The target was a cupin from Chloroflexota, with this sequence: MPLDISSVPRPEWTPLAQEGCVNVKGKILLIQDNLTIALLRFEPGGMIPERSADYPTDVVCLEGGGFTGVGNEEGELSPGYKALWPADELHRLWTEDESMVALMIEHYTPGG

The starting binder was a nanobody (VHH), with this sequence: EVQLVESGGGLVQPGGSLRLSCAASGFTFSDYIMSWVRQAPGKGLEWIGHILRNGNTDYNPSLKSLVTISRDNSKNTLYLQMNSLRAEDTATYYCATSLSPLFYDFMYYWGQGTTVTVSS

The two are predicted to dock like this:
């Protein structure tokens, strides 16, 4: 098979579209039927506000640092560490005085 | 081949209502977030809203009181109900697919559009 080198689905840092997100941009690296892989870049004071999803998500801190929460529990997220957002649980992700780059992996379950 | 085909557009008087449909084929409809987007003549794209796999909806705050999105997974069909239409709602209306709620403005597949004209 020939080598196929192509652009990622969204290579530019673009503000997140979801309501309530502030000081956070993302780019989409991969889309498949069962997953999305994206990078997130938070400025200090950045936030993805509390929401839930019907699929689990892994959030991996690559650079800088921030905080994440699931339900009533919160903790610091630093480079080399990850958090799991379980399906149907309220979760949130934010920065305070640092910036952060994080990898986000959304794991959809095909219908049924 | 993936296809999204909108229908139900046409001429409607101000204050009227209209229901648009989007028939989907070539992919597993129930696995996707479905969105409605519109483009008024000479303007950019405006996101109307989306519906998640579980039926939960989110809307553009400026349009929330005027529209309702629904889906029928057994018919592979997406719907947009529009009420209290005004001349400013004249546009081509597109259905589109996305996967991520955080990136719902990234549309993976697009329909060809159906035109709604609101005029007295």
């Amino acid at each position: 098979m020939p080598l196929d080198i192509s652009s990622v689905p969204r290579p530019e840092w673009t503000p997140l579209a979801q309501e309530g997100c502030v000081n956070v941009k993302g780019k989409i690296l991969l889309i498949q039927d069962n997953l999305t892989i994206a990078l997130l870049r938070f400025e200090p004071g950045g936030m993805i506000p509390e929401r839930s999803a019907d699929y689990p998500t892994d959030v991996v801190c690559l650079e800088g640092g921030g905080f994440t929460g699931v339900g009533n529990e919160e903790g610091e997220l630093s480079p080399g560490y990850k958090a799991l957002w379980p399906a149907d649980e309220l979760h949130r992700l934010w920065t305070e005085d640092e910036s952060m780059v994080a990898l986000m992996i959304e794991h959809y379950t095909p219908g049924g | 081949e993936v296809q999204l085909v909108e229908s139900g557009g046409g001429l409607v008087q101000p204050g009227g209502s209209l229901r648009l449909s989007c028939a989907a084929s070539g992919f597993t409809f129930s696995d996707y977030i479905m969105s409605w987007v519109r483009q008024a003549p000479g303007k950019g794209l405006e996101w109307i809203g989306h519906i998640l796999r579980n039926g939960n909806t989110d809307y553009n705050p400026s349009l929330k009181s005027l529209v309702t999105i629904s889906r029928d997974n057994s018919k592979n069909t997406l719907y947009l109900q529009m009420n209290s239409l005004r001349a400013e709602d004249t546009a081509t209306y597109y259905c589109a697919t996305s996967l991520s709620p955080l990136f719902y403005d990234f549309m993976y597949y697009w329909g060809q559009g159906t035109t709604v004209t609101v005029s007295s």

The site spanned several target strands and the loops around them. The strands supplied mostly nonpolar side chains, including Ile28, Ile31, Ala38 and Met104, while the loops added charged ones such as Arg10, Asp33 and Asp54. The nanobody engaged this surface mainly through CDR3, with further contacts from CDR1 and CDR2.

All structures and outcomes here were computed predictions, and none was measured in an experiment. Numbering is sequential along each chain, not an antibody scheme. Each variant was made from and compared with the parent sequence, meaning the best design up to that point.

## Variant 1: positions 32, 100 and 106

Editing Tyr32 to Phe, Ser100 to Phe and Phe106 to Asn gave a nanobody predicted to bind far worse. In the parent sequence, Tyr32 and Ser100 hydrogen-bonded to target Asp33 and Glu106, respectively, while Phe106 lay against target Pro9, Arg10, Ile28 and Ile31. The variant could not be placed reliably, and the effects of losing both hydroxyls and that ring could not be separated.

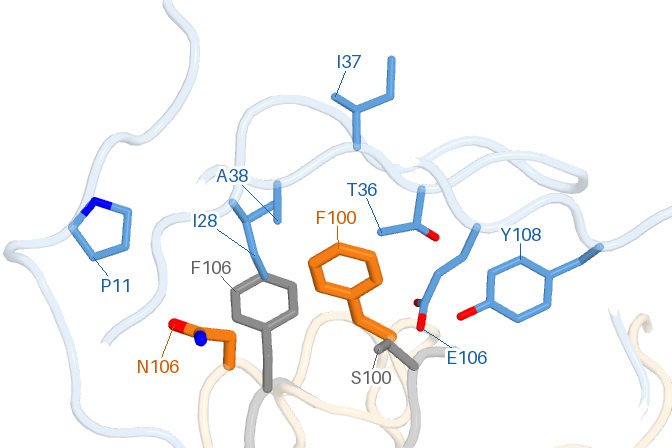
Ser100 to Phe and Phe106 to Asn near target Ile28, Ala38 and Glu106, with old side chains gray, new ones orange and target residues blue. In every panel, a dashed line is a polar contact in that particular model; some don't hold up in repeat predictions, and the text doesn't count them.

## Variant 2: position 103

The single edit Phe103 to Ser was predicted to make binding much worse. The ring had rested on target Leu16, Gly26, Ile28 and Ala38, and without it no dependable binding mode emerged. Serine was probably too small and polar to cover this hydrophobic patch.

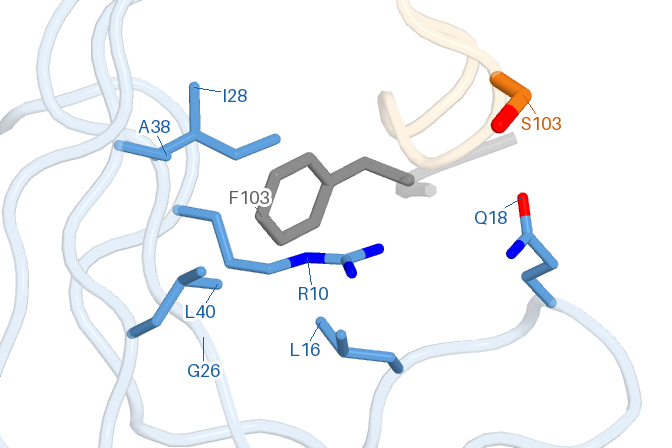
Phe103 to Ser, overlaid on the parent pose, with target Leu16, Gly26, Ile28 and Ala38.

## Variant 3: position 100

With Ser100 changed to Gly, the nanobody was predicted to bind about as well as before, and the edit was not kept. The serine's hydrogen bond to target Glu106 disappeared, and glycine only grazed target Tyr55.

Elsewhere, binder Arg53 gained a hydrogen bond to the backbone of target Asp54, and binder Leu99 traded target Tyr108 for Ile28. Binder Tyr32 lost its bond to target Asp33, and binder Phe103 its contact with target Gly26. The serine's hydrogen bond therefore seemed dispensable, or else the rearrangement made up for it.

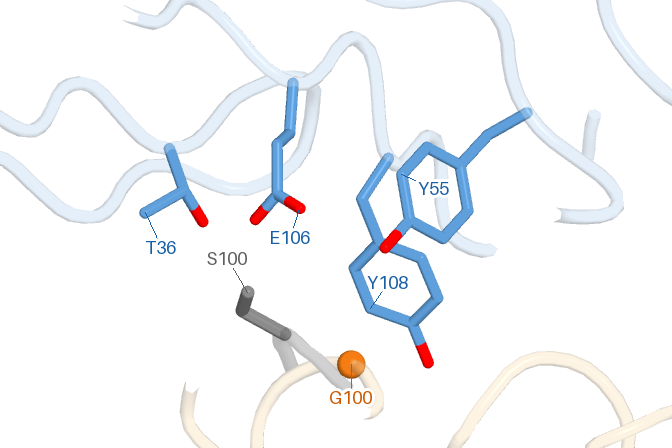
Ser100 to Gly beside target Tyr55, Glu106 and Tyr108.

## Variant 4: position 106

Changing Phe106 to Trp led to far worse predicted binding. Phenylalanine had fitted against target Pro9, Arg10, Ile28 and Ile31, whereas the variant had no trustworthy placement. Tryptophan is also aromatic, so the likely problem was the size or shape of its fused rings.

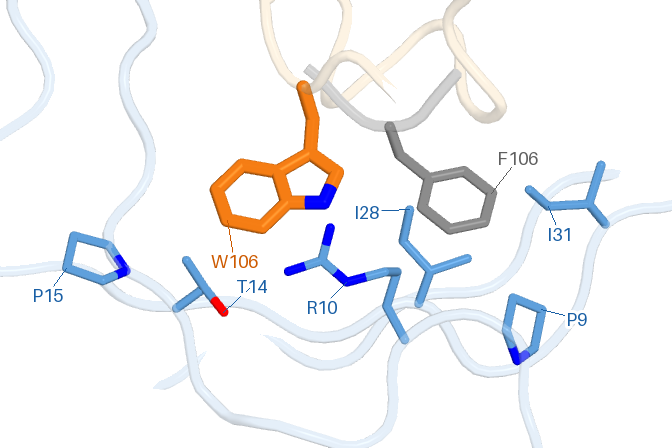
Phe106 to Trp among target Pro9, Arg10, Ile28 and Ile31.

## Variant 5: positions 53, 103 and 106

A variant combining Arg53 to Lys, Phe103 to Leu and Phe106 to Pro was predicted to bind much worse. Arg53 had formed a salt bridge with target Asp54 and touched target Tyr108, and both phenylalanines had contacted target Ile28. The new contacts were uncertain. Lysine kept the charge, which made the lost rings or proline's backbone constraint plausible causes, though none was isolated.

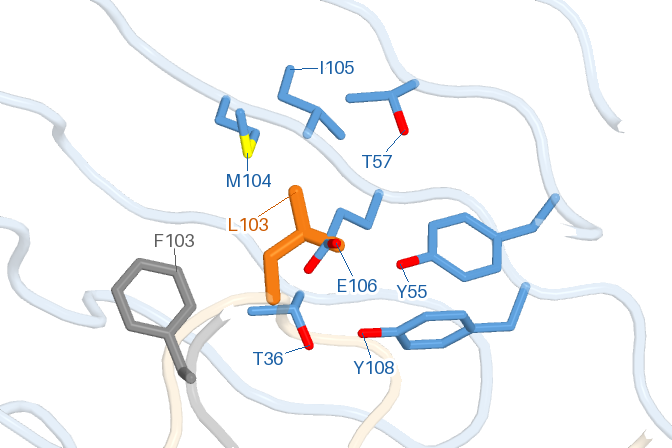
Phe103 to Leu, overlaid on the parent pose, with target Tyr55, Met104 and Glu106.

## Variant 6: position 102

Predicted binding became far worse when Leu102 was changed to Asn. The leucine had nestled against target Gln18, Ile48 and Met104, while its backbone hydrogen-bonded to that of target Ala17. No convincing complex was found for the variant. Asparagine is similar in size, but its amide is costly to bury beside nonpolar side chains, which may explain the drop.

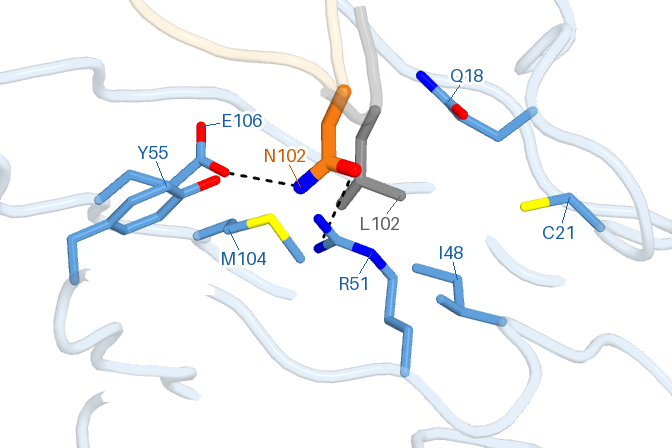
Leu102 to Asn near target Gln18, Ile48 and Met104.

## Variant 7: position 102

The Leu102 to Arg variant was also predicted to bind far worse. Its position on the target was unresolved, so nothing could be said about arginine's partners. A long, charged side chain presumably suited the space by target Ile48 and Met104 poorly.

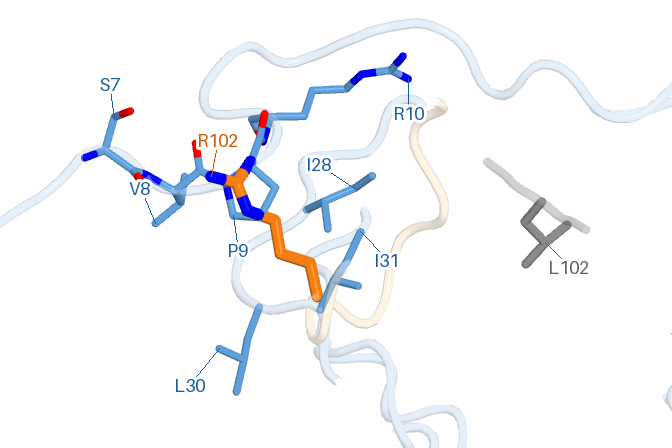
Leu102 to Arg, overlaid on the parent pose, with target Pro9, Arg10, Ile28 and Ile31.

## Variant 8: positions 102, 103 and 106

Together, Leu102 to Phe, Phe103 to Met and Phe106 to Trp made predicted binding much worse. The original residues had covered target Ile48, Met104, Leu16 and Ile28, among others, and their replacements gave no reliable arrangement. All were hydrophobic, suggesting that shape mattered too. However, Trp106 alone had caused a large drop, so the other edits could not be judged.

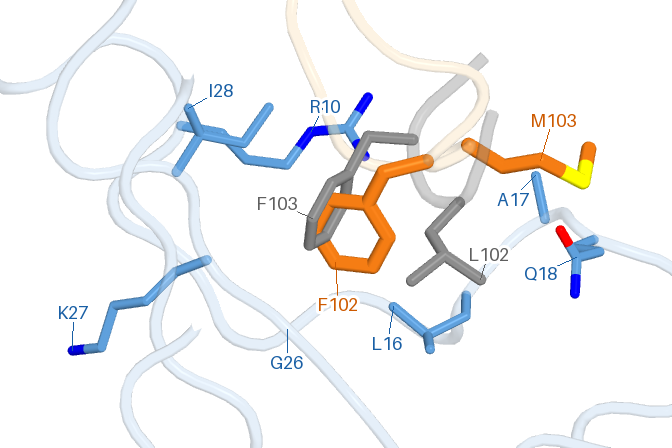
Leu102 to Phe and Phe103 to Met, overlaid on the parent pose, with target Leu16, Gln18 and Ile28.

## Variant 9: position 108

After binder Tyr108 was changed to Asp, the design was predicted to bind far worse. The tyrosine had leaned on target Ile31, and the variant lacked a well-defined complex. A negative charge may have been unfavorable next to that nonpolar side chain.

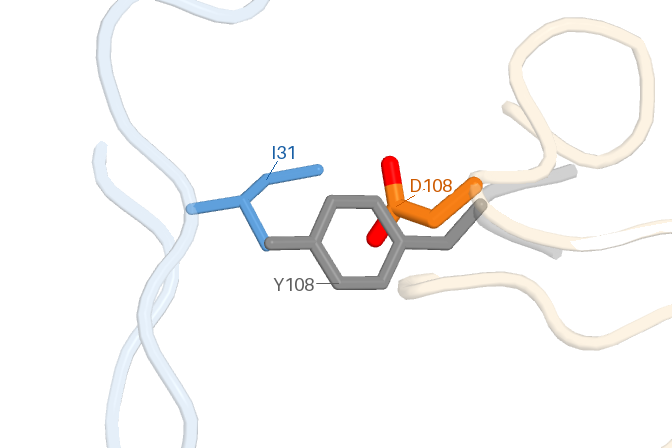
Binder Tyr108 to Asp, overlaid on the parent pose, with target Ile31.

## Variant 10: position 100

Editing Ser100 to Trp produced much worse predicted binding. The hydroxyl that had bonded to target Glu106 was gone, and no credible placement remained. Since glycine had lost the same bond without penalty, crowding by the large ring was the likelier cause.

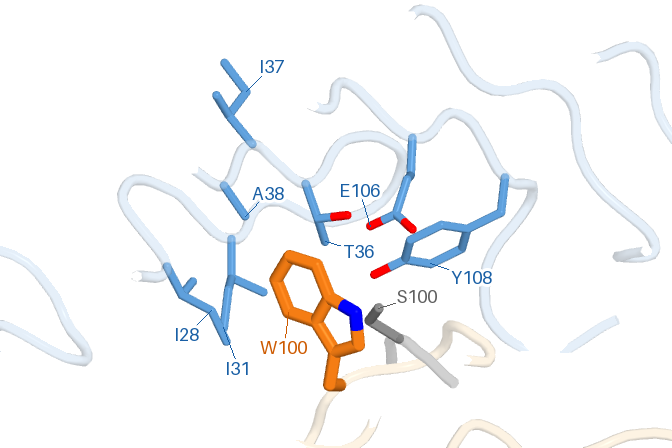
Ser100 to Trp near target Ile28, Ala38, Glu106 and Tyr108.

## Variant 11: positions 54, 101 and 106

The nanobody carrying Asn54 to Thr, Pro101 to Lys and Phe106 to Glu was predicted to bind far worse. Asn54 had made no consistent target contact, Pro101 had sat against target Tyr55, and Phe106 had covered target Ile28 and Ile31. Putting charges at two packing positions could have been responsible, but the uncertain structure offered no confirmation.

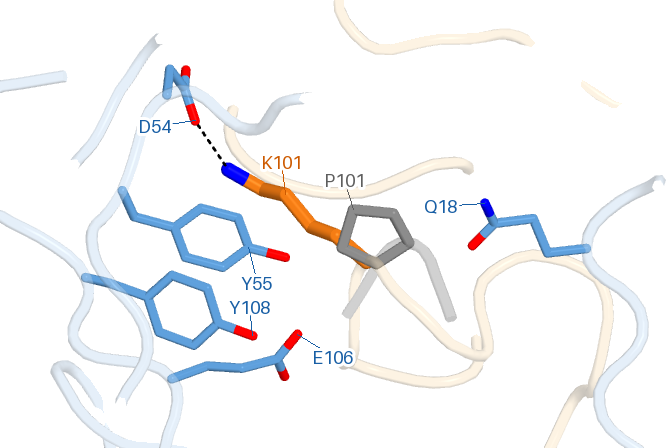
Pro101 to Lys beside target Asp54, Tyr55 and Glu106.

## Variant 12: position 104

On its own, Tyr104 to Arg made predicted binding far worse. Tyrosine had both lain against target Ala17 and hydrogen-bonded to its backbone, while arginine's contacts could not be established. Arginine can donate hydrogen bonds too, but it may have lacked the geometry that the rigid ring provided.

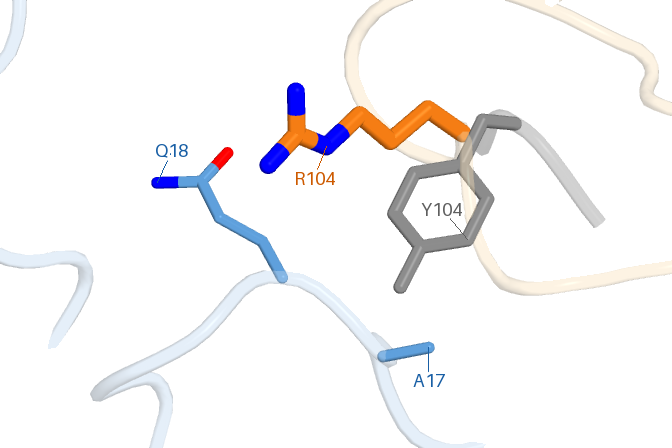
Tyr104 to Arg next to target Ala17 and Gln18.

## Variant 13: positions 99, 104 and 106

Combining Leu99 to Trp, Tyr104 to Gln and Phe106 to Tyr gave a design predicted to bind much worse. Leu99 had touched target Ile31 and Tyr108, Tyr104 had held target Ala17, and Phe106 had also reached target Ile31. Extra bulk at 99 or the missing ring at 104 might have mattered, but with no settled complex, no single edit could be blamed.

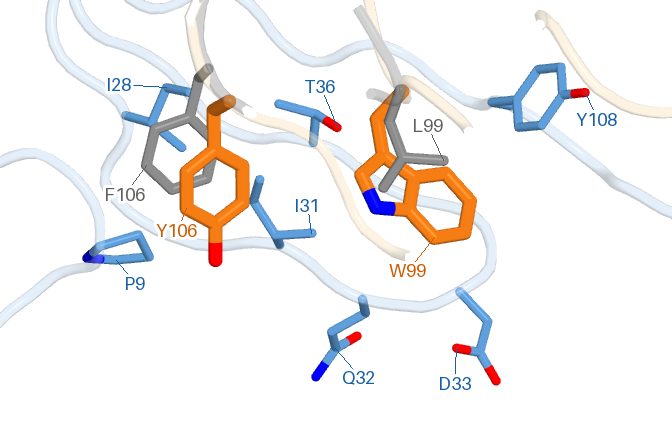
Leu99 to Trp and Phe106 to Tyr with target Pro9, Ile28, Ile31 and Tyr108.

## Variant 14: positions 32, 105 and 106

Binding was predicted to be far worse with Tyr32 to Phe, Asp105 to Glu and Phe106 to Val. These edits removed the hydroxyl that bonded to target Asp33, lengthened the acid that paired with target Arg10, and shrank the side chain on target Ile28 and Ile31. Any of them could have contributed, and the modelled complex was too uncertain to say which.

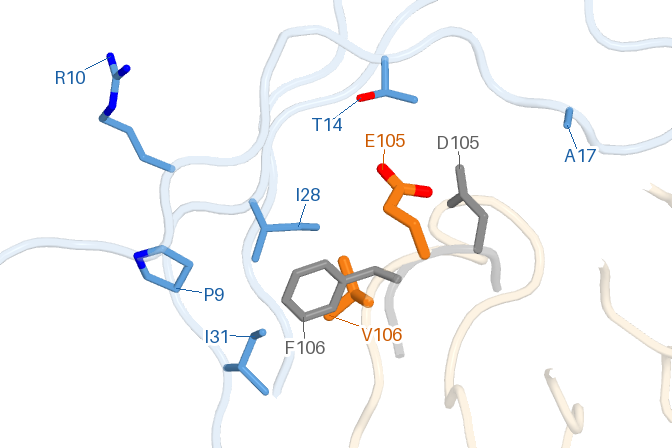
Phe106 to Val and Asp105 to Glu near target Arg10, Ala17, Ile28 and Ile31.

## Variant 15: position 105

The Asp105 to Tyr variant was predicted to bind much worse. Aspartate had made a salt bridge with target Arg10 and touched target Ala17, and the variant could not be positioned with confidence. Loss of the charge pair was a likely reason, although tyrosine's bulk could also have interfered.

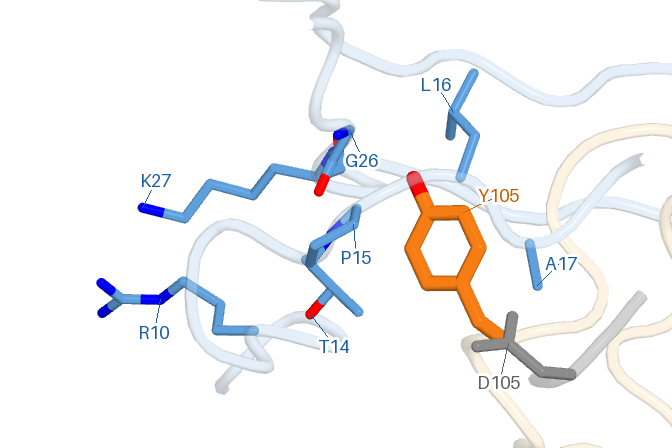
Asp105 to Tyr beside target Arg10, Leu16 and Ala17.

## Variant 16: positions 31, 101 and 106

With Asp31 to Asn, Pro101 to Val and Phe106 to Tyr, the nanobody was predicted to bind better and became the parent sequence. Asn31 stayed against target Pro110 but lacked aspartate's hydrogen bond to the backbone of target Gly111. Val101 kept proline's contact with target Tyr55, reached target Ala53, and added a backbone hydrogen bond to Tyr55. Tyr106 retained target Pro9, Ile28 and Ile31, but not Arg10. Nearby, binder Leu102 gained contact with target Leu16 and lost its backbone bond to Ala17.

Valine has a backbone NH that proline lacks, offering one possible explanation, though no edit was tested alone. The result did show that Tyr106, also present in variant 13, could be accommodated.

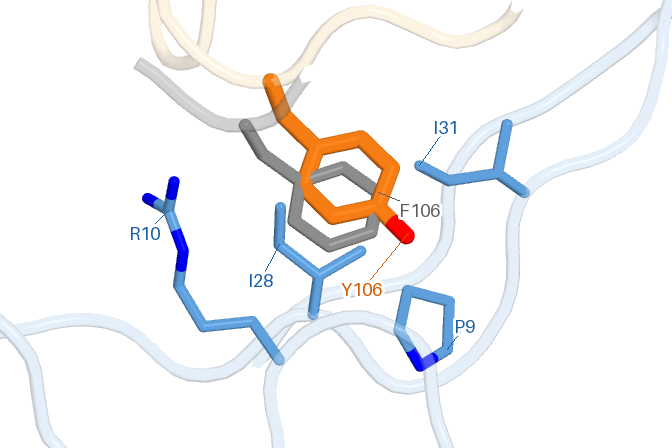
Phe106 to Tyr among target Pro9, Arg10, Ile28 and Ile31.

## Variant 17: position 108

Changing binder Tyr108 to Ile gave better predicted binding, and the edit was carried forward. Isoleucine only brushed target Ile31, where tyrosine had made fuller contact, so local packing did not explain the gain. Elsewhere, binder Arg53 picked up target Tyr55 and binder Tyr106 picked up target Arg10. In this light, aspartate at 108 had probably suffered more from its charge than from the missing ring.

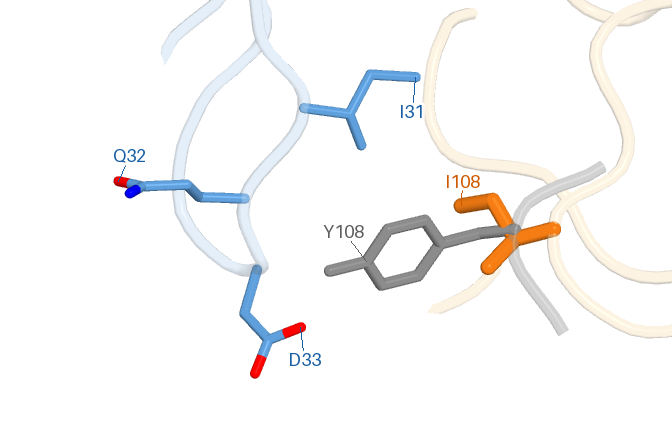
Binder Tyr108 to Ile near target Ile31, Gln32 and Asp33.

## Variant 18: position 31

The Asn31 to Phe variant was predicted to bind better, and this edit was kept as well. In the model of the current parent sequence, Asn31 touched target Pro110 and did hydrogen-bond to the backbone of Gly111. Phenylalanine gave up that bond but spread across target Asp33, Tyr108, Thr109 and Pro110, and the broader packing probably outweighed the loss.

The contacts of CDR2 changed too: binder Leu52 met target Asp54, and the backbones of binder Arg53 and Asn54 hydrogen-bonded to that same residue. The contacts gained in variant 17 disappeared.

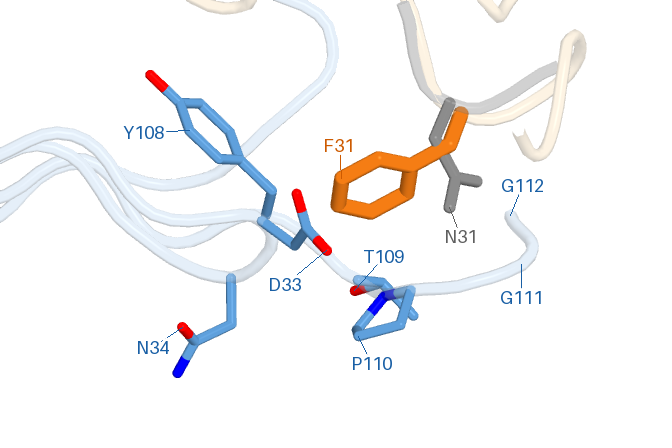
Asn31 to Phe with target Asp33, Tyr108, Thr109 and Pro110.

## The best design and what the target favored

Variant 18 was the best overall, with a confidently modelled interface, and was predicted to bind far better than the start. It carried Asp31 to Phe, Pro101 to Val, Phe106 to Tyr and Tyr108 to Ile.

Its sequence was: EVQLVESGGGLVQPGGSLRLSCAASGFTFSFYIMSWVRQAPGKGLEWIGHILRNGNTDYNPSLKSLVTISRDNSKNTLYLQMNSLRAEDTATYYCATSLSVLFYDYMIYWGQGTTVTVSS

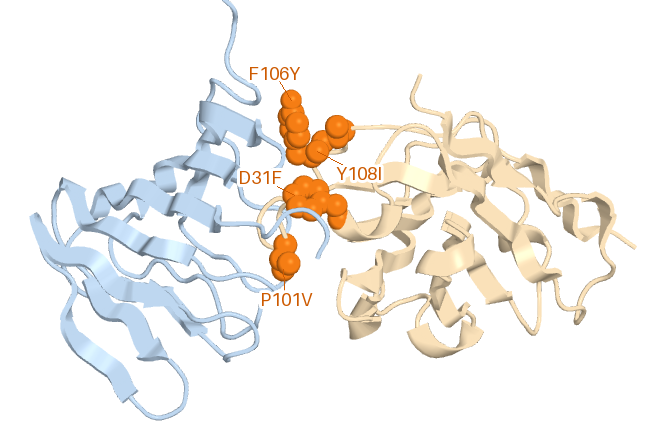
The whole final complex, with the target pale blue, the binder pale orange and side chains that differ from the start as orange spheres.

The predictions favored a closely fitted, largely hydrophobic CDR3. At its center were Leu102 against target Ile48 and Met104, Phe103 against target Leu16, Ile28 and Ala38, and a single aromatic ring, Phe or Tyr, at 106 against target Pro9, Ile28 and Ile31. Alongside these, they favored keeping Tyr104 on target Ala17 and Asp105 paired with target Arg10.

Around that core, the preferred binder had a small residue at 100, isoleucine at 108, and phenylalanine at 31 to cover the target loop around Pro110. Valine at 101 suited the surface by target Tyr55, though it was only tried with other edits. Binder Tyr32 and Arg53 supplied polar contacts to target Asp33 and Asp54, but their importance was never isolated.

The predictions argued against polar or charged replacements at binder positions 102 and 103, tryptophan at 100 or 106, arginine at 104, tyrosine at 105 and aspartate at 108.